Q: What are the starting sequences?

A: The target, from an actinomycete two-component transcriptional regulator of the winged helix family, is: MLPHVLVLDDDDGIRTSLTLALEDEGYRVTGCADAEQALTAVTASAPEVLVVDLMLGGIDGFTFIRRLRPTCPAPVIVLSARRDKSDVVAALEAGADDYVTKPFDLDELFARLRALRRRAGSAGVLDERSGDAGGGRSAGVLVLDSRSGPLVLDAAAGAVRRGKSEVRLTVTEFRLLRELADPPGRVLSRQVLLERVWDHGFHGDERIVDVHVRRLRTKIEADPSAPRLVTTVRGLGYRLDRR

The starting nanobody is: EVQLLESGGGLVQPGGSLRLSCAASGFTFSKYIMSWVRQAPGKGPEWVSGIFRKRGPSYYADSVQGRFTISRDNSKNTLYLQMNSLRAEDTAVYYCARVSKDFFTGNFRNGPYDSRGQGTLVTVSS

Here is the predicted structure of the unmutated complex.
């Protein structure tokens, strides 16, 4: 079965060209010209990955992502104009997993799509080589906060739970948490996280890490503005502290 | 040191056929989208056909749809254009062109092309 990608871009030429390029690479593609069409298409058949242009007529790409995220955890990569870095941050805050700036190399887009698919495909099956070093990663569960629920990372299930309820994370948020939890208490720099979670090159834009930490905090911290689980170690990076 | 070498042009009567070839060297052929572009006397360049990096998909200008077939053989680094049912208006110099990897405009039909050959002349004359 060919992997399914949804492409959302209101430019007929760009949408046609991306569709043909992705089909040549071995994807089944659904092309949508507007956000309403794309939301309907996702409901009818959830794609494995979405490629979203931010600059749409009508409902824009940011609003599309916000409307998508309550019901669809599938990875989203945005296409962004190079000139406006604030658009990238806004898209990431809305729920995007990664981005590519225009103009771009098709091989770069394809590599990022493969990375997103690996992240999604292994979310419930985070690899068997869990060289456990005291975090209990291969033991299946880690209690993050014993006082509320409890809050539990279940690596074998690819899930985070608060009591009996699932805490819904995107595939990238889950991977970020998993990296910090293996093992807890160790400081990971932004560059290490960028390489391990996003597969970006050595000098990728570290802001993607900060945005995702903020998003993760809103979902798992009792008070995201005073975090106690995912803490900042000033000048060094981030650390997971269990409670 | 990209080289694109077209061949197979010539004089042919209306309704006839020709097969153009383009031998590519100096780059990894299978990583590039390729096109045929033609230029008739006194006119600007006109995109004819394109083909993606593997064995498809391929696509065509309306003026040649159904008459021309683009193909490629990545093991021989060669691009082809089979031209059937030729018409006088197909008379042009035909160029093999490589679409730039580093600039994706969403319309690879108009380039940018970062390389092209010297061309091969096709004359369709009754």
């Amino acid at each position: 079965m060919l992997p399914h990608v949804l492409v959302l871009d209101d430019d007929d030429g760009i949408r046609t060209s991306l569709t043909l390029a992705l089909e040549d690479e071995g994807y089944r593609v659904t092309g949508c010209a507007d956000a309403e069409q794309a939301l309907t298409a996702v409901t009818a058949s959830a794609p494995e990955v979405l490629v979203v242009d931010l600059m749409l007529g009508g409902i824009d790409g940011f609003t599309f992502i916000r409307r998508l995220r309550p019901t669809c955890p599938a990875p989203v990569i945005v296409l962004s104009a190079r000139r406006d870095k604030s658009d990238v941050v806004a898209a990431l805050e809305a729920g995007a997993d990664d981005y590519v700036t225009k103009p771009f190399d098709l091989d770069e887009l394809f590599a990022r799509l493969r990375a997103l698919r690996r992240r999604a495909g292994s979310a419930g099956v985070l690899d068997e080589r869990s060289g456990d070093a005291g975090g209990g990663r291969s033991a299946g569960v880690l209690v993050l906060d014993s006082r509320s629920g409890p809050l539990v990372l279940d690596a074998a299930a690819g899930a985070v739970r608060r009591g009996k309820s699932e805490v819904r994370l995107t595939v990238t948020e889950f991977r970020l948490l998993r990296e910090l939890a293996d093992p807890p208490g160790r400081v990971l720099s932004r560059q290490v996280l960028l390489e391990r979670v996003w597969d970006h090159g050595f000098h990728g834009d570290e802001r993607i890490v900060d945005v995702h930490v903020r998003r993760l905090r809103t979902k798992i911290e009792a008070d995201p503005s005073a975090p106690r689980l995912v803490t900042t170690v000033r000048g060094l990076g981030y650390r997971l502290d269990r409670r | 040191e990209v080289q694109l070498l077209e061949s197979g042009g010539g004089l042919v009567q209306p309704g006839g056929s020709l097969r153009l070839s383009c031998a590519a060297s100096g780059f990894t052929f299978s990583k590039y989208i390729m096109s045929w572009v033609r230029q008739a006397p006194g006119k600007g360049p006109e995109w004819v056909s394109g083909i993606f990096r593997k064995r498809g998909p391929s696509y065509y200008a309306d003026s040649v749809q159904g008459r021309f077939t683009i193909s490629r053989d990545n093991s021989k680094n060669t691009l082809y254009l089979q031209m059937n049912s030729l018409r006088a208006e197909d008379t042009a110099v035909y160029y093999c062109a490589r679409v730039s990897k580093d600039f994706f405009t969403g319309n690879f039909r108009n380039g940018p092309y970062d390389s092209r050959g010297q061309g091969t002349l096709v004359t369709v004359s009754s």

Q: Where do they meet?

A: The site is mostly helical. Target Ile14, Leu18, Leu20, Ala21 and Leu106 offer nonpolar surface around Ser17, while target Asp11, Asp24, Glu25, Asp105 and Asp107 supply negative charge. The nanobody engages it mainly through its CDR2 and CDR3 loops. Numbering runs sequentially along each chain, without an antibody scheme. All structures and binding effects here are computed predictions, not experimental findings.

Q: What happens in the opening round, with Arg53 to Ser and Tyr59 to Phe in CDR2?

A: Predicted binding is sharply reduced. Arg53 forms salt bridges with target Glu25 and Asp107, whereas Tyr59 only grazes target Leu20. The variant cannot be placed reliably. Losing the bridges is a plausible cause, but neither swap is tested alone.

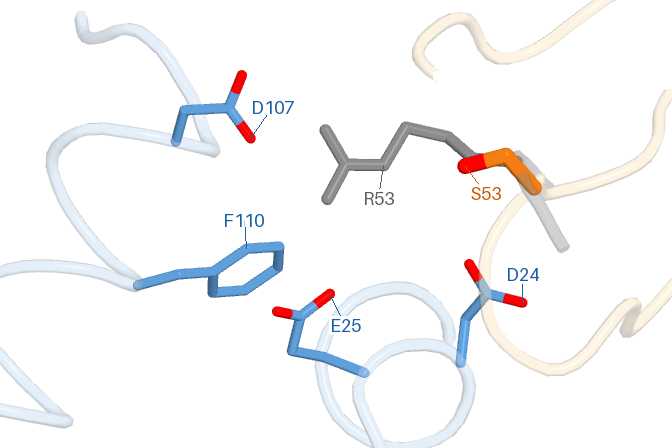
Arg53 to Ser, overlaid on the earlier pose, with the old side chain gray, the new one orange, and target Asp24, Glu25, Asp107 and Phe110 blue. The close-ups each come from a single predicted structure, whose polar contacts are dashed; some don't hold up in repeat predictions, and the text doesn't count them.

Q: And Lys54 to Thr, next door?

A: Predicted binding is reduced. Threonine keeps the backbone hydrogen bond to target Asp24 and adds further bonds to that residue, but gives up lysine's packing there and its salt bridge with target Glu25. Neutral hydrogen bonds seem a poor substitute.

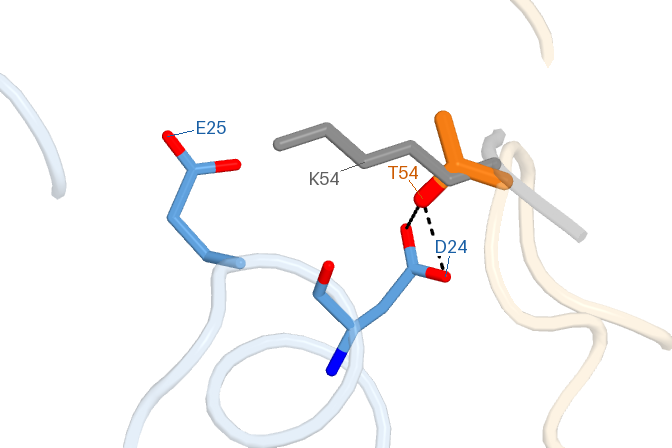
Lys54 to Thr, with target Asp24 and Glu25.

Q: What about Phe103 to Gly with Asn107 to Asp, in CDR3?

A: The pair improves predicted binding and becomes the current lead. Position 103 only skims target Pro103 and Phe104, before and after. Binder Asn107 hardly reaches target Ser17, while its replacement rests against target Gly13 and Ile14, despite the like charge of target Asp11 nearby.

Elsewhere, binder Phe104 and target Phe104 gain a hydrogen bond between their backbones, binder Phe108 gains a backbone bond to target Ser17, and binder Tyr59 meets target Thr16. The loop may settle better, though neither swap can take sole credit.

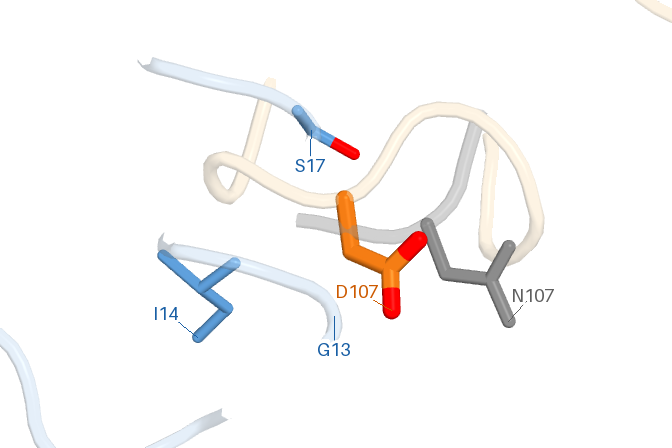
Asn107 to Asp, with target Gly13, Ile14 and Ser17.

Q: How does binder Phe104 to Trp fare?

A: Predicted binding is essentially unchanged, so phenylalanine stays. Tryptophan preserves the backbone bond and the packing against target Phe104 and Leu106, and also reaches target Ser17 and Leu18. Meanwhile binder Phe108 loses contact with target Leu20. The larger ring fits without evident benefit.

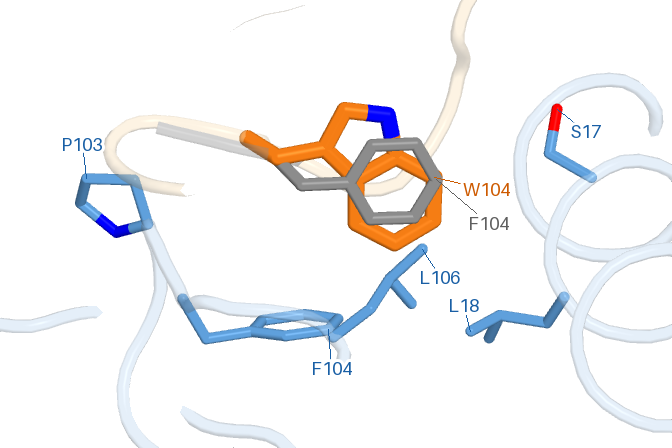
Phe104 to Trp, with target Ser17, Leu18, Pro103, Phe104 and Leu106.

Q: And binder Asp107 to Trp?

A: That reduces predicted binding. The like-charge pairing with target Asp11 disappears and contact with target Gly13 remains, but packing on target Ile14 goes, as does binder Phe108's backbone bond to target Ser17. The bulky ring may unsettle the loop.

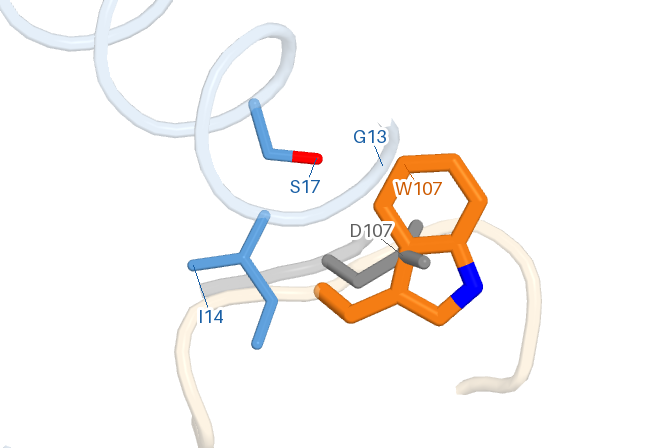
Asp107 to Trp, with target Gly13, Ile14 and Ser17.

Q: What comes of Phe52 to Tyr plus Arg55 to Lys, in CDR2?

A: Together they reduce predicted binding. Tyrosine still lies against target Leu20, Ala21 and Asp24, and adds a hydrogen bond to the backbone of target Ser17. Lysine retains arginine's backbone bond to target Asp24 but not its packing. Binder Phe108 also loses its bond to target Ser17. The cost cannot be assigned to either swap.

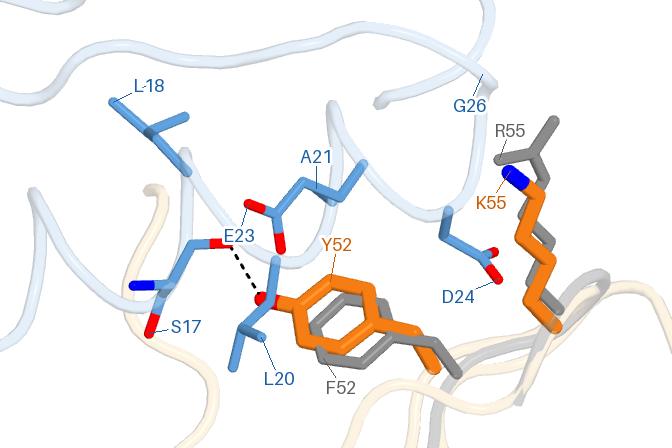
Phe52 to Tyr and Arg55 to Lys, with target residues including Ser17, Leu20, Ala21 and Asp24.

Q: What does Pro57 to Ala do in that loop?

A: It leaves predicted binding about the same and is not kept. Proline sits against target Leu20 and Asp24, which alanine scarcely reaches, and binder Phe108 slips off target Leu20. That packing appears dispensable.

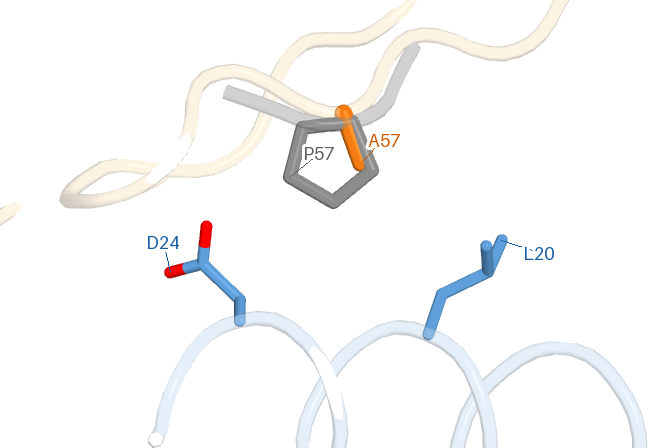
Pro57 to Ala, with target Leu20 and Asp24.

Q: And Ile33 to Asn, in CDR1?

A: Predicted binding is greatly reduced, with no dependable placement on the target. Isoleucine only brushes target Leu106, so its contacts do not explain the size of the loss. It might support the neighboring loops in a way that polar asparagine cannot.

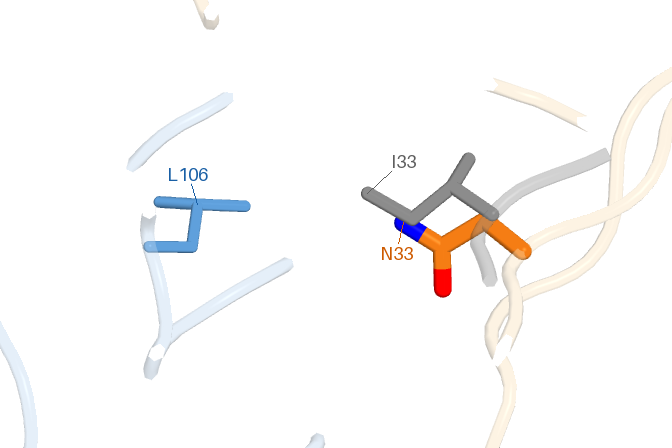
Ile33 to Asn, with target Leu106.

Q: How about Lys54 to Asp?

A: There is a large reduction in predicted binding, and no trustworthy pose emerges. Lysine pairs with target Glu25, whereas aspartate would bring negative charge beside both that residue and target Asp24. With the milder loss for threonine, this suggests that position 54 prefers positive to neutral, and neutral to negative.

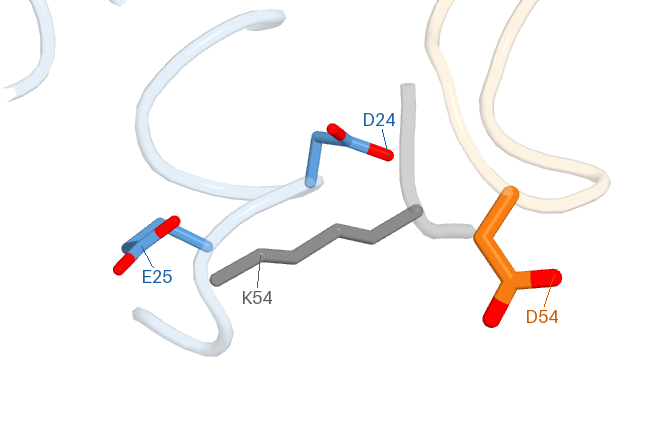
Lys54 to Asp, with target Asp24 and Glu25.

Q: What follows from Thr105 to Ile, in CDR3?

A: Predicted binding holds roughly steady, and the current lead stands. Threonine lies at the fringe of target Ile14 and Pro103. Isoleucine makes fuller contact with that proline, which apparently adds little.

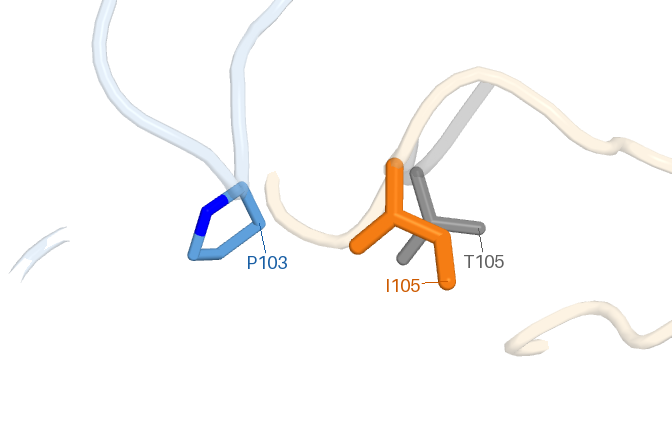
Thr105 to Ile, with target Pro103.

Q: What about the round pairing Asp102 to Val with Phe108 to Thr, also in CDR3?

A: Predicted binding is strongly reduced. Asp102 sits near the like-charged target Asp105, while Phe108 lies against target Ser17 and Leu20 and makes a backbone bond to that serine. The variant's pose is too uncertain to read. Both new residues branch close to the backbone and might distort the loop, but their effects cannot be separated.

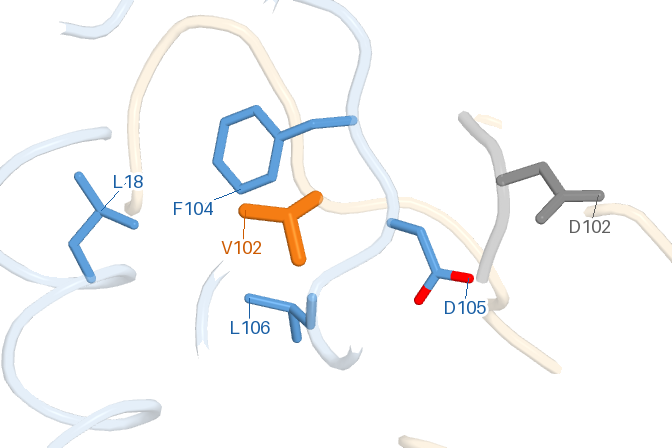
Asp102 to Val, overlaid on the earlier pose, with target Leu18, Phe104, Asp105 and Leu106.

Q: And Arg55 to Glu, in CDR2?

A: This swap reduces predicted binding. Arginine has packing and a backbone bond with target Asp24, but glutamate holds no stable contact. Binder Arg53 and Lys54 also lose their backbone bonds to that aspartate, and Lys54 loses its bridge to target Glu25. Repulsion probably pushes the loop off the acidic patch.

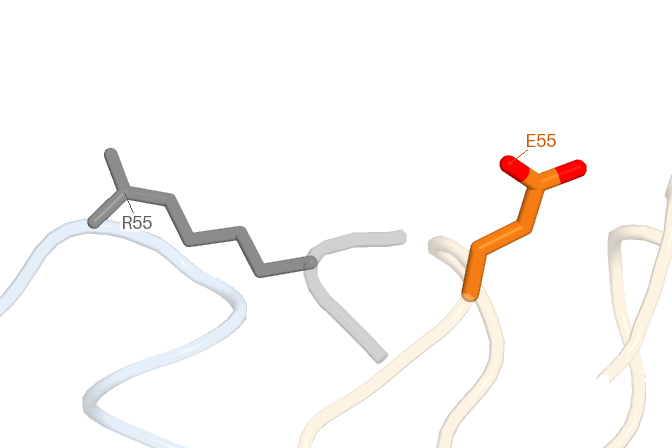
Arg55 to Glu, with the old binder overlaid on the new pose and no target residue near enough to draw.

Q: How does Phe108 to Leu turn out?

A: Predicted binding is improved, making this the current lead. Leucine keeps the backbone bond to target Ser17 but sheds the ring's packing on target Ser17 and Leu20, and binder Arg55 stops packing on target Asp24. In exchange, binder Ile33, Phe52 and Tyr59 gain contact with target Leu106, Ser17 and Gly13, respectively. The smaller side chain may let them settle closer.

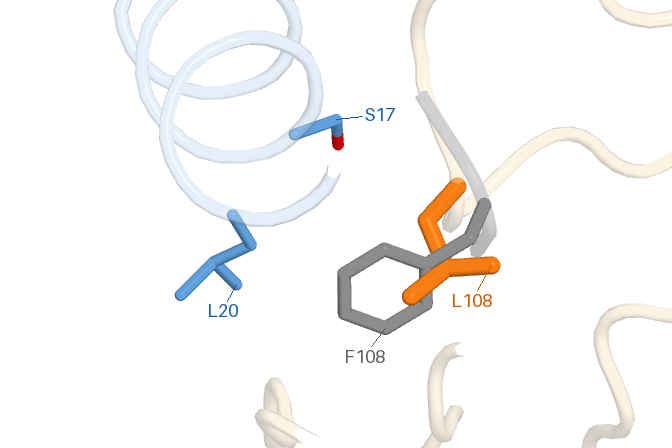
Phe108 to Leu, with target Ser17 and Leu20.

Q: And Gly103 to Trp?

A: Predicted binding is reduced. Unlike glycine, tryptophan presses against target Ser17 and Leu106. Binder Arg55 and Phe104 also pick up packing on target Asp24 and Leu18, respectively. However, the contacts just gained by binder Ile33, Phe52 and Tyr59 vanish, suggesting that the ring crowds them out.

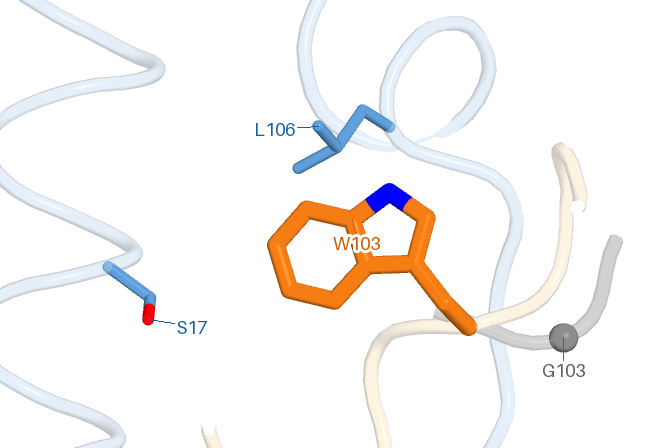
Gly103 to Trp, with the old binder overlaid on the new pose, beside target Ser17 and Leu106.

Q: What about Pro57 to Ser?

A: Predicted binding is effectively unchanged, so proline stays. Serine maintains contact with target Leu20 and Asp24 and adds hydrogen bonds to the latter, against which binder Arg55 packs again. Binder Phe52 loses target Ser17 and binder Asp107 loses target Gly13, perhaps offsetting those gains.

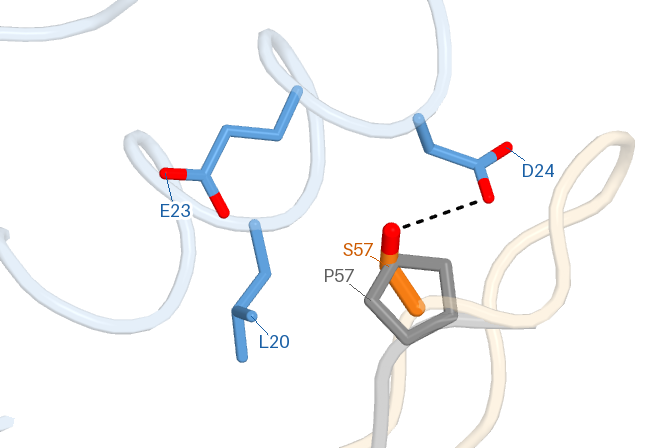
Pro57 to Ser, with target Leu20, Glu23 and Asp24.

Q: Which design comes out best overall?

A: It carries Phe103 to Gly, Asn107 to Asp and Phe108 to Leu. Predicted binding is greatly improved over the start, with moderate confidence in the modelled interface. Its sequence is: EVQLLESGGGLVQPGGSLRLSCAASGFTFSKYIMSWVRQAPGKGPEWVSGIFRKRGPSYYADSVQGRFTISRDNSKNTLYLQMNSLRAEDTAVYYCARVSKDGFTGDLRNGPYDSRGQGTLVTVSS

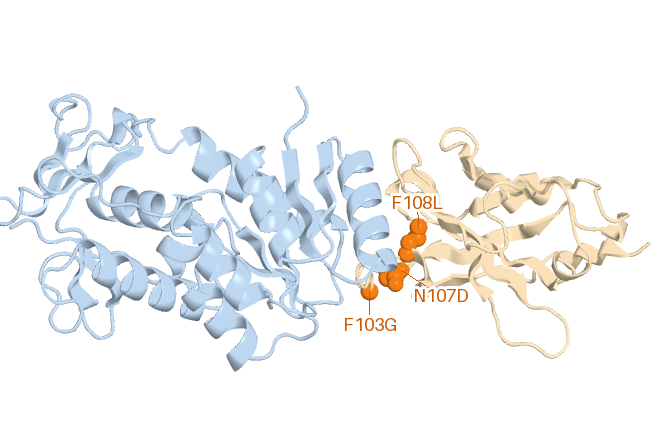
The final complex, with the target pale blue, the binder pale orange and side chains that differ from the start as orange spheres.

Q: What does this target want from a binder?

A: The predictions favor a positive CDR2, with binder Arg53 and Lys54 bridging to target Asp107 and Glu25, and the backbone of binder residues 53 to 56 bonding to target Asp24. Binder Lys101, never varied, bridges to target Asp105 and Asp107.

They also favor nonpolar packing, with the rings of binder Phe52 and Tyr59 along the helix bearing target Leu20, and binder Ile33 and Phe104 against target Leu106. In CDR3 they prefer Gly103 together with Asp107, and the medium-sized Leu108. Binder positions 57, 104 and 105 tolerate the swaps tried.

They disfavor acidic residues at binder 54 or 55, asparagine at 33, and tryptophan at 103 or 107. Extra contacts at one position often bring no predicted gain, so a swap is best judged by what it does across the whole interface.